Biochemist: Which surface does this nanobody cover on its target, an Hpt domain-containing protein from Coprobacillaceae?

Target: MNLKEAYQQFGGDYQGVMTRLQNEEMITRLAKKFIDDESYQSLKENLEKNNIDEAFRFVHTLKGICSNFGFNDLYESSCLLTEELRNRQTEHVEEYFKKITNDYEKVIQALKQLD

Starting nanobody: QVQLVESGGGLVQAGGSLRLSCAASGRTSSIIFMGWFRQAPGKEREFVAAIDIIGGETYYADSVKGRFTISRDNAKNTVYLQMNSLKPEDTAVYYCAAVGPPPSDDDDGWFKLYWGQGTQVTVSS

In silico complex, binder last:
């Protein structure tokens, strides 16, 4: 799978990341570092423990990563939970986290298939 | 924040060599990549070379492969671009770039693209 195909698979902005960084090999290397990023797992653990302030910090970090790499679907789902937790609301946390999980798994699966 | 300062530009005859330096300062511990872009008059800025600061892998534009070498001195937070066999087509402003932490506490994410002021390289026929 090439970089453009991966971005299509996970709902990303390939043109945006190419405009910023211009080198597919370098972008691939940077993006694959996300496979080892702890933000999603830390978010999950803190939500399970009802540590809302820490969960906010990790989803906020995840949102920023997604913005920088053009992971647009995961960016949008991360925005939903970020705003819920910013207001210390919990009504939609389970729903929004489920969206994040689905989008995150699409990104990770595609990135693992990059050469 | 991260600040980047280029040096080593100048005027050189075709076939000659120059070495550019880029020193990083500020919040440098989280820099992931450093590298070089260039912009010729009337053209878009283009990628030249980059190095993964941690792993040491190097990346080059096709137009400079075999002629340019990027290297690093992590103790000085400095990268170098050795430019050999220079051609008039290499004439441009060369910008240092880094992929590193976002500025300040109110930014999202774990990386941002930082730019230096640029240094002029002119290759005469």
């Amino acid at each position: 799978m090439n970089l453009k195909e991966a971005y299509q698979q996970f709902g990303g902005d390939y043109q945006g990341v190419m405009t910023r960084l211009q080198n597919e090999e370098m972008i691939t290397r940077l993006a694959k570092k996300f496979i080892d990023d702890e933000s999603y797992q830390s978010l999950k653990e803190n939500l399970e423990k009802n540590n809302i302030d820490e969960a906010f910090r990790f989803v906020h970090t995840l949102k920023g990563i997604c913005s920088n790499f053009g992971f647009n679907d995961l960016y949008e789902s991360s925005c939903l939970l970020t705003e819920e937790l910013r207001n210390r609301q919990t009504e939609h946390v389970e729903e929004y986290f489920k969206k994040i999980t689905n989008d995150y798994e699409k990104v990770i699966q595609a990135l693992k298939q990059l050469d | 924040q991260v600040q980047l300062v280029e040096s080593g530009g100048g005027l050189v005859q075709a076939g000659g060599s120059l070495r550019l330096s880029c020193a990083a300062s500020g919040r440098t511990s989280s820099i992931i990549f450093m590298g070089w872009f260039r912009q010729a008059p009337g053209k878009e800025r283009e990628f030249v070379a980059a190095i993964d600061i941690i792993g040491g892998e190097t990346y080059y534009a096709d137009s400079v492969k075999g002629r340019f070498t990027i290297s690093r001195d992590n103790a000085k937070n400095t990268v170098y671009l050795q430019m050999n066999s220079l051609k008039p087509e290499d004439t441009a402003v060369y910008y240092c770039a880094a992929v590193g932490p976002p500025p300040s506490d109110d930014d999202d994410g774990w990386f941002k693209l930082y730019w230096g002021q640029g240094t002029q390289v002119t290759v005469s026929s």

Structural biologist: A mostly helical face, where the target's hydrophobic L21, M26, L30, I65 and F69 lie alongside positively charged R29 and K33. Every structure and binding outcome here is computed, with nothing measured.

Biochemist: Take F33W+D52Y+F111L in the binder. F33 in CDR1 rests on target M26, R29 and L30, D52 in CDR2 pairs with R29 and K33, and F111 in CDR3 meets N68 and F69. Is binding up, down or flat?

Structural biologist: Down, by prediction, with no reliable pose. Larger rings may crowd the interface, and tyrosine gives up a complementary charge, but the effects are inseparable.

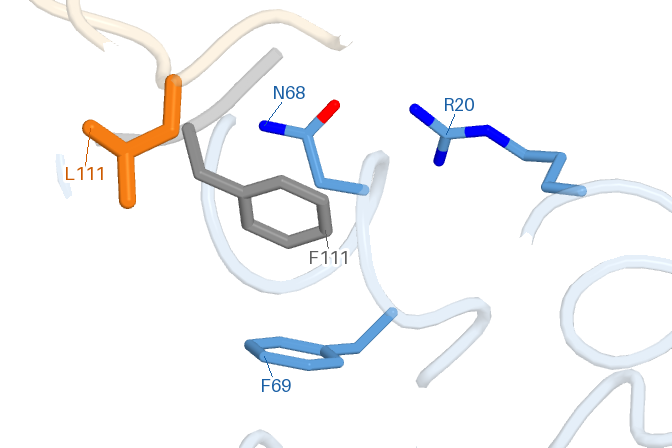
F111L near target R20, N68 and F69, with the old side chain gray, the new orange and target residues blue. Dashes in these pictures mark polar contacts in a single prediction; a bond that most other predictions lack is treated as absent in the text.

Biochemist: Binder V99 contacts target L30, D107 grazes H60, and D105 has no regular partner. Which way, if any, does V99I+D105G+D107T move binding?

Structural biologist: Upward in the model, so this mutant becomes the incumbent, the design we build on. I99 keeps target L30, T107 settles against H60, and binder D108 gains a backbone hydrogen bond to N68. Better packing or a less acidic CDR3 could be responsible.

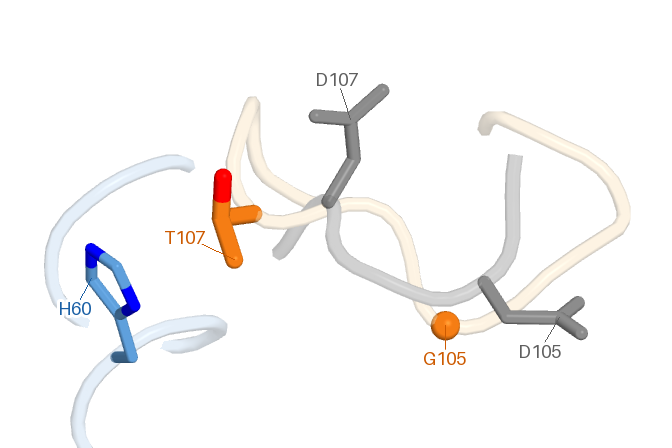
D107T and D105G, shown with target H60.

Biochemist: F33Q replaces the ring lying on target M26, R29 and L30. Do we lose affinity?

Structural biologist: Yes, predicted affinity falls sharply, and the pose becomes uncertain. Polar glutamine probably cannot replace a flat hydrophobic face against methionine and leucine.

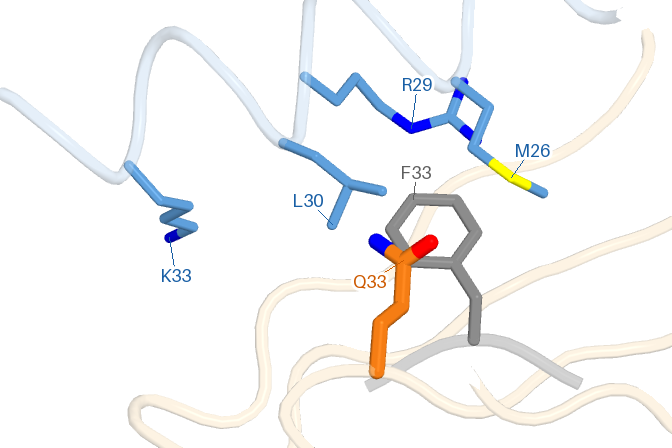
F33Q beside target M26, R29, L30 and K33.

Biochemist: Binder A50 brushes target M26, D52 pairs with R29, and D106 makes no lasting contact. Would A50G+D52R+D106Y outcompete the incumbent?

Structural biologist: No, it is expected to lose badly, and no convincing pose emerges. Arginine facing target R29 suggests repulsion, though the other substitutions may contribute.

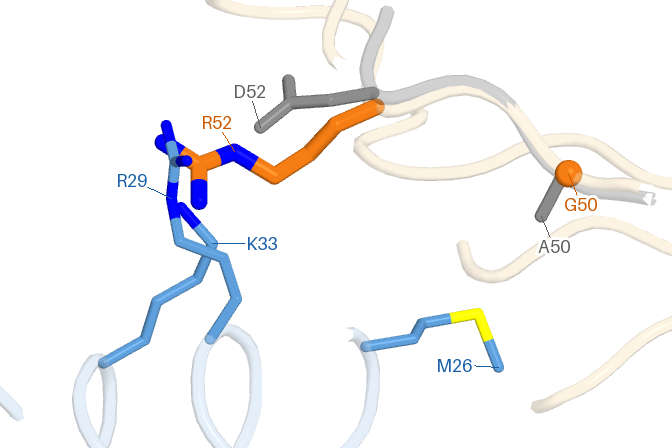
D52R and A50G near target M26, R29 and K33.

Biochemist: D52V+G55D+W110F changes that same aspartate, the unengaged G55, and W110, which lies against target K33, I65 and F69. Up, down or flat?

Structural biologist: Predicted binding goes down. The pose shifts, with V52 on target L30, D55 bridging R29 and K33, and F110 on T61, while binder I99 leaves L30. The new salt bridges apparently cannot make up for the rearrangement.

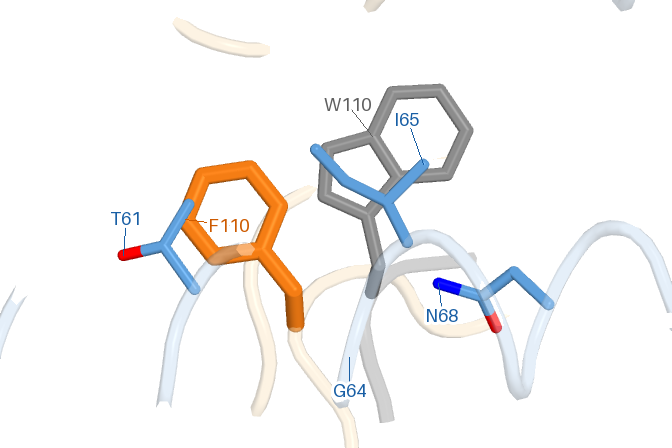
W110F with target T61, G64, I65 and N68.

Biochemist: Binder F111 sits against target N68 and F69, with a backbone hydrogen bond to N68. Where does F111L alone move binding?

Structural biologist: It stays about level in the prediction, and the incumbent stands. Leucine preserves those contacts, so a ring seems dispensable. The earlier loss involving F111L therefore more likely reflects F33W or D52Y.

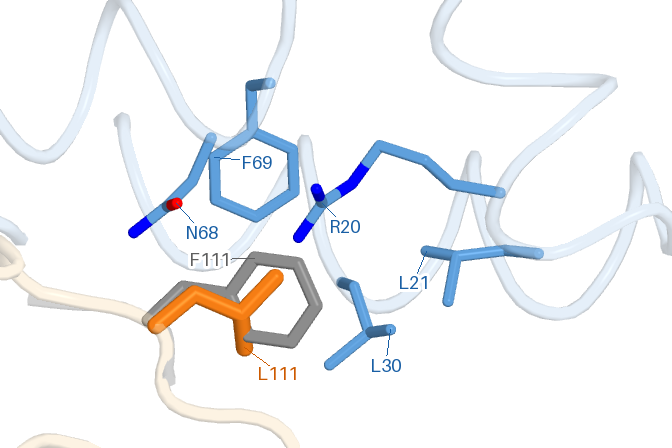
F111L among target R20, L21, L30, N68 and F69.

Biochemist: F33T+A50D+T107L alters the ring on target M26, R29 and L30, the alanine near M26, and the threonine on H60. Does it cost affinity?

Structural biologist: Yes, computed affinity drops steeply, without a dependable pose. Losing the ring could suffice, as F33Q suggests, and a carboxylate beside methionine may add a penalty.

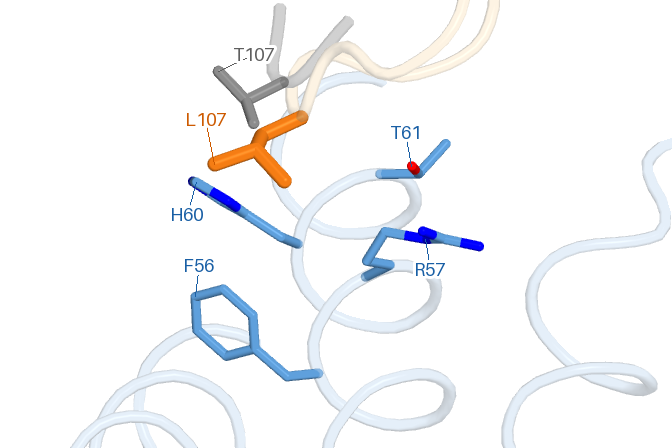
T107L near target F56, R57, H60 and T61.

Biochemist: Binder I99 touches target L30, while K112 lacks a steady partner. Would I99T+K112L beat the incumbent?

Structural biologist: No, the model has it losing. The binder shifts, T99 lets go of target L30, and L112 only skims N68. Threonine may be too small and polar for this hydrophobic spot.

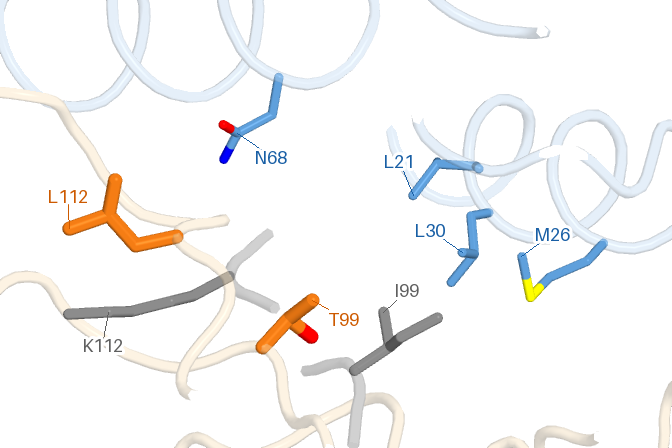
I99T and K112L with target L21, M26, L30 and N68.

Biochemist: I99W instead enlarges the side chain on target L30. Up, down or flat?

Structural biologist: Down, as modelled, although tryptophan reaches both target L21 and L30. The contacts alone don't explain that; perhaps its bulk strains the loop.

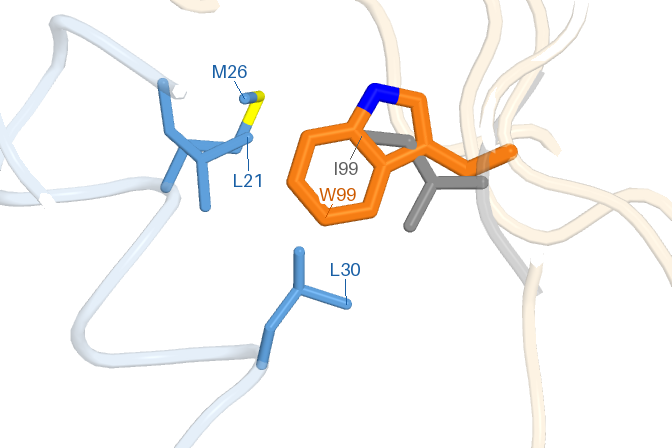
I99W beside target L21, M26 and L30.

Biochemist: Binder F33 and I99 share target L30, and F33 also covers M26 and R29. Which direction does F33L+I99T take binding?

Structural biologist: Downward, by prediction. L33 retains only target M26, and T99 has no stable contact. Both withdraw from L30, plausibly weakening the hydrophobic packing.

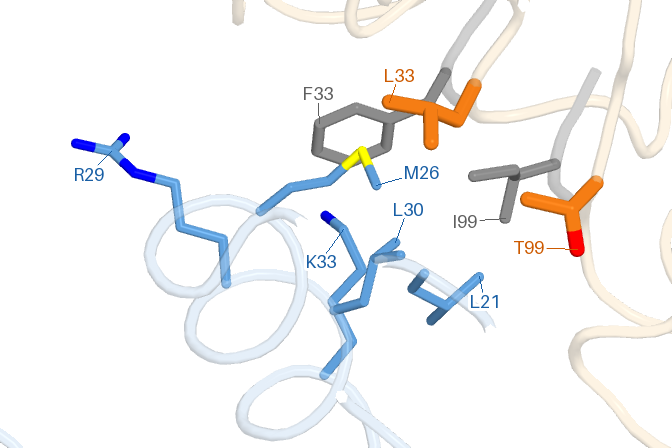
F33L and I99T with target L21, M26, R29, L30 and K33.

Biochemist: Binder G55 has no partner, W110 meets target K33, I65 and F69, and L113 just reaches L21. Do we lose affinity with G55D+W110F+L113I?

Structural biologist: No, we gain predicted affinity, and all three carry forward. D55 pairs with target R29, and I113 rests on L21. F110 keeps tryptophan's partners and adds target L30, F34, D37 and a backbone hydrogen bond to N68, so the smaller ring may seat better. G55D and W110F also appear in the losing mutant with D52V, which casts suspicion on that valine.

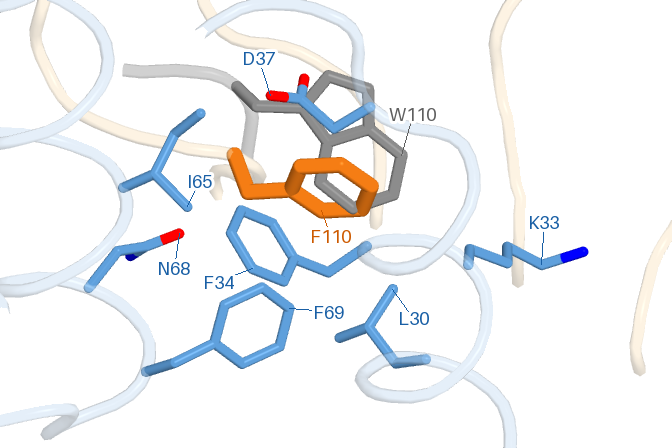
W110F among target L30, K33, F34, D37, I65, N68 and F69.

Biochemist: Binder E57 pairs with target R29 in the starting design but has no steady contact now. Would E57T outcompete the incumbent?

Structural biologist: Yes, it is predicted to, and it takes over. T57 only grazes target R29, so contacts explain little. Removing a spare negative charge near binder D52 and D55 may ease repulsion.

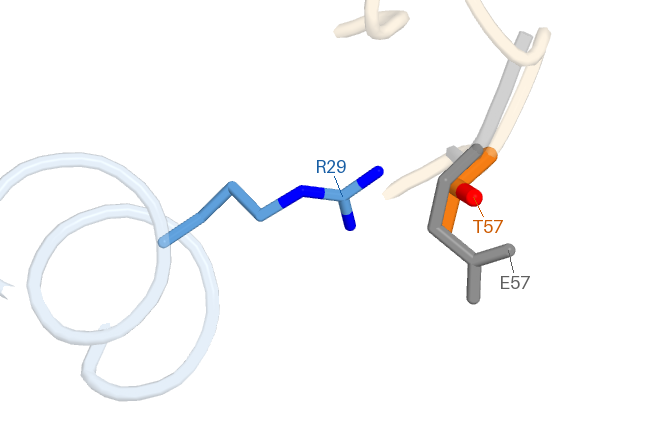
E57T beside target R29.

Biochemist: Consider F33L+T57G+Y59T. Binder F33 covers target M26, R29 and L30, T57 brushes R29, and Y59 spans N23, E25 and M26. Up, down or flat?

Structural biologist: Far down in the model. L33 keeps only target L30, T59 keeps only E25, and G57 still hardly meets R29. Stripping both rings from M26 is a likely cause.

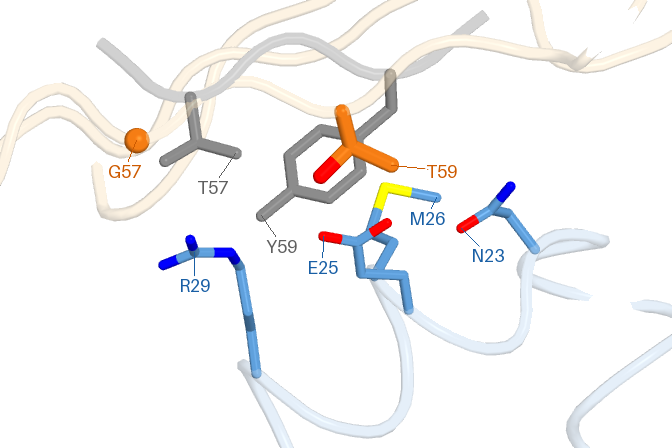
Y59T and T57G near target N23, E25, M26 and R29.

Biochemist: Binder I32 contacts target L30 and K33, D52 pairs with R29, and F111 now meets R20, L21, L30, N68 and F69. Which way does I32D+D52E+F111Y move binding?

Structural biologist: Steeply downward, as computed. E52 keeps the salt bridge, but D32 loses target L30 and Y111 loses R20. Placing a charge and a hydroxyl near hydrophobic surface may be costly, though no substitution is isolated.

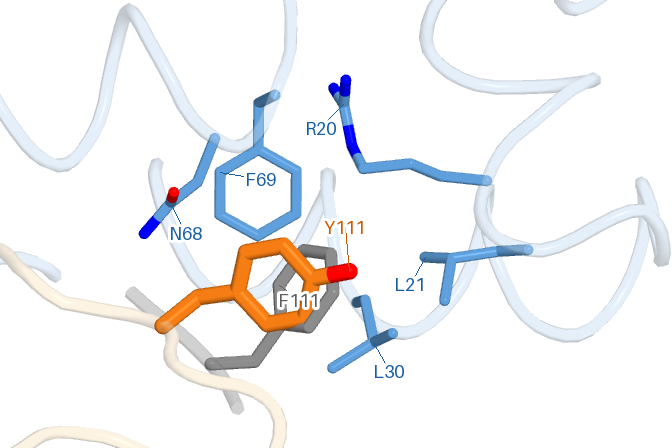
F111Y among target R20, L21, L30, N68 and F69.

Biochemist: Binder A50 skims target M26, Y59 lies across N23, E25 and M26, and I113 touches L21. Does A50N+Y59F+I113D cost affinity?

Structural biologist: Yes, the predicted loss is large, leaving no trustworthy pose. Polar groups facing methionine and leucine are plausible culprits, and the missing tyrosine hydroxyl could matter too.

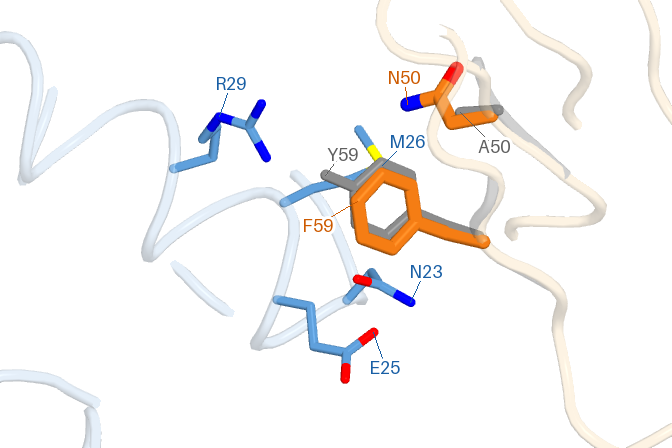
Y59F and A50N with target N23, E25, M26 and R29.

Biochemist: Neither P101 nor P102 in CDR3 consistently touches the target. Would P101L+P102L outcompete the incumbent?

Structural biologist: Yes, by prediction, and both are kept. L101 reaches target K33, L102 stays unengaged, and binder G105 gains a backbone hydrogen bond to T61, although binder I32 and F33 leave L30. Replacing rigid prolines may let the loop settle, with leucine along lysine's hydrocarbon stem.

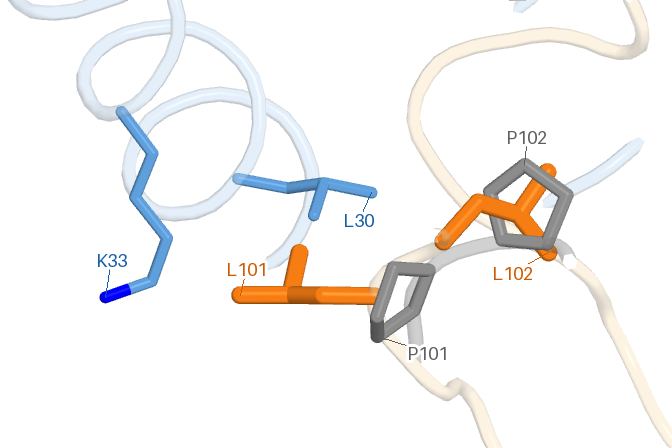
P101L and P102L with target L30 and K33.

Biochemist: Binder G109 lightly touches target G64, I65 and N68. Is G109D up, down or flat?

Structural biologist: Sharply down in the prediction. D109 presses on target N68 and binder D108 gains hydrogen bonds, but G105 loses target T61 and T107 slips off H60. This close approach probably needs glycine's small size or backbone freedom.

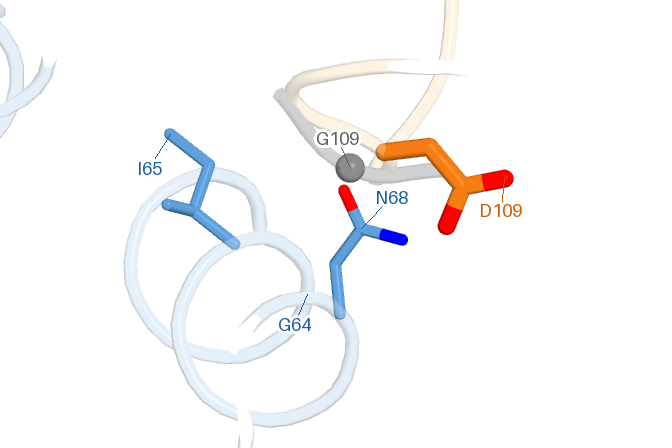
G109D beside target G64, I65 and N68.

Biochemist: Which design comes out best overall?

Structural biologist: The one carrying G55D+E57T+V99I+P101L+P102L+D105G+D107T+W110F+L113I. It is predicted to bind far better than the start, with a confidently modelled interface.

Its sequence: QVQLVESGGGLVQAGGSLRLSCAASGRTSSIIFMGWFRQAPGKEREFVAAIDIIDGTTYYADSVKGRFTISRDNAKNTVYLQMNSLKPEDTAVYYCAAIGLLPSGDTDGFFKIYWGQGTQVTVSS

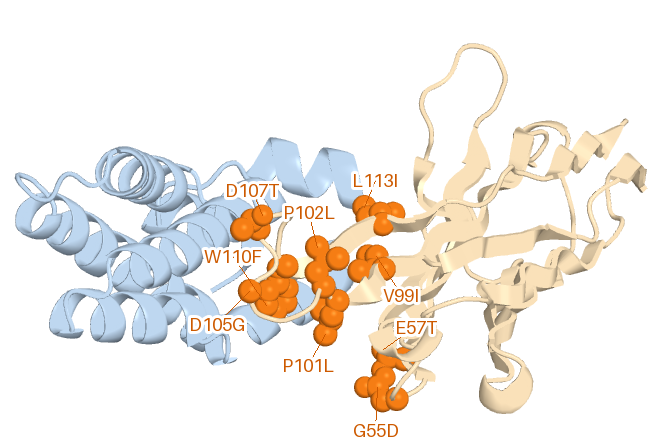
The whole final complex, with the target pale blue, the binder pale orange and side chains differing from the start as orange spheres.

Biochemist: So what does this target want from a binder?

Structural biologist: The predictions favor hydrophobic packing from CDR3: F110 against target K33, F34, I65 and F69, phenylalanine or leucine at 111 against N68 and F69, and medium aliphatic side chains at 99, 101 and 113 against L30, K33 and L21, respectively. They favor binder rings F33 and Y59 over target M26, and aspartates at 52 and 55 facing R29, with neutral threonine at 57. Backbone hydrogen bonds tie the framework to target Q22 and CDR3 to T61 and N68.

Many of those preferences rest on grouped substitutions. The clearest things to avoid come from single ones: a polar replacement for binder F33, tryptophan's bulk at 99, and aspartate in place of G109.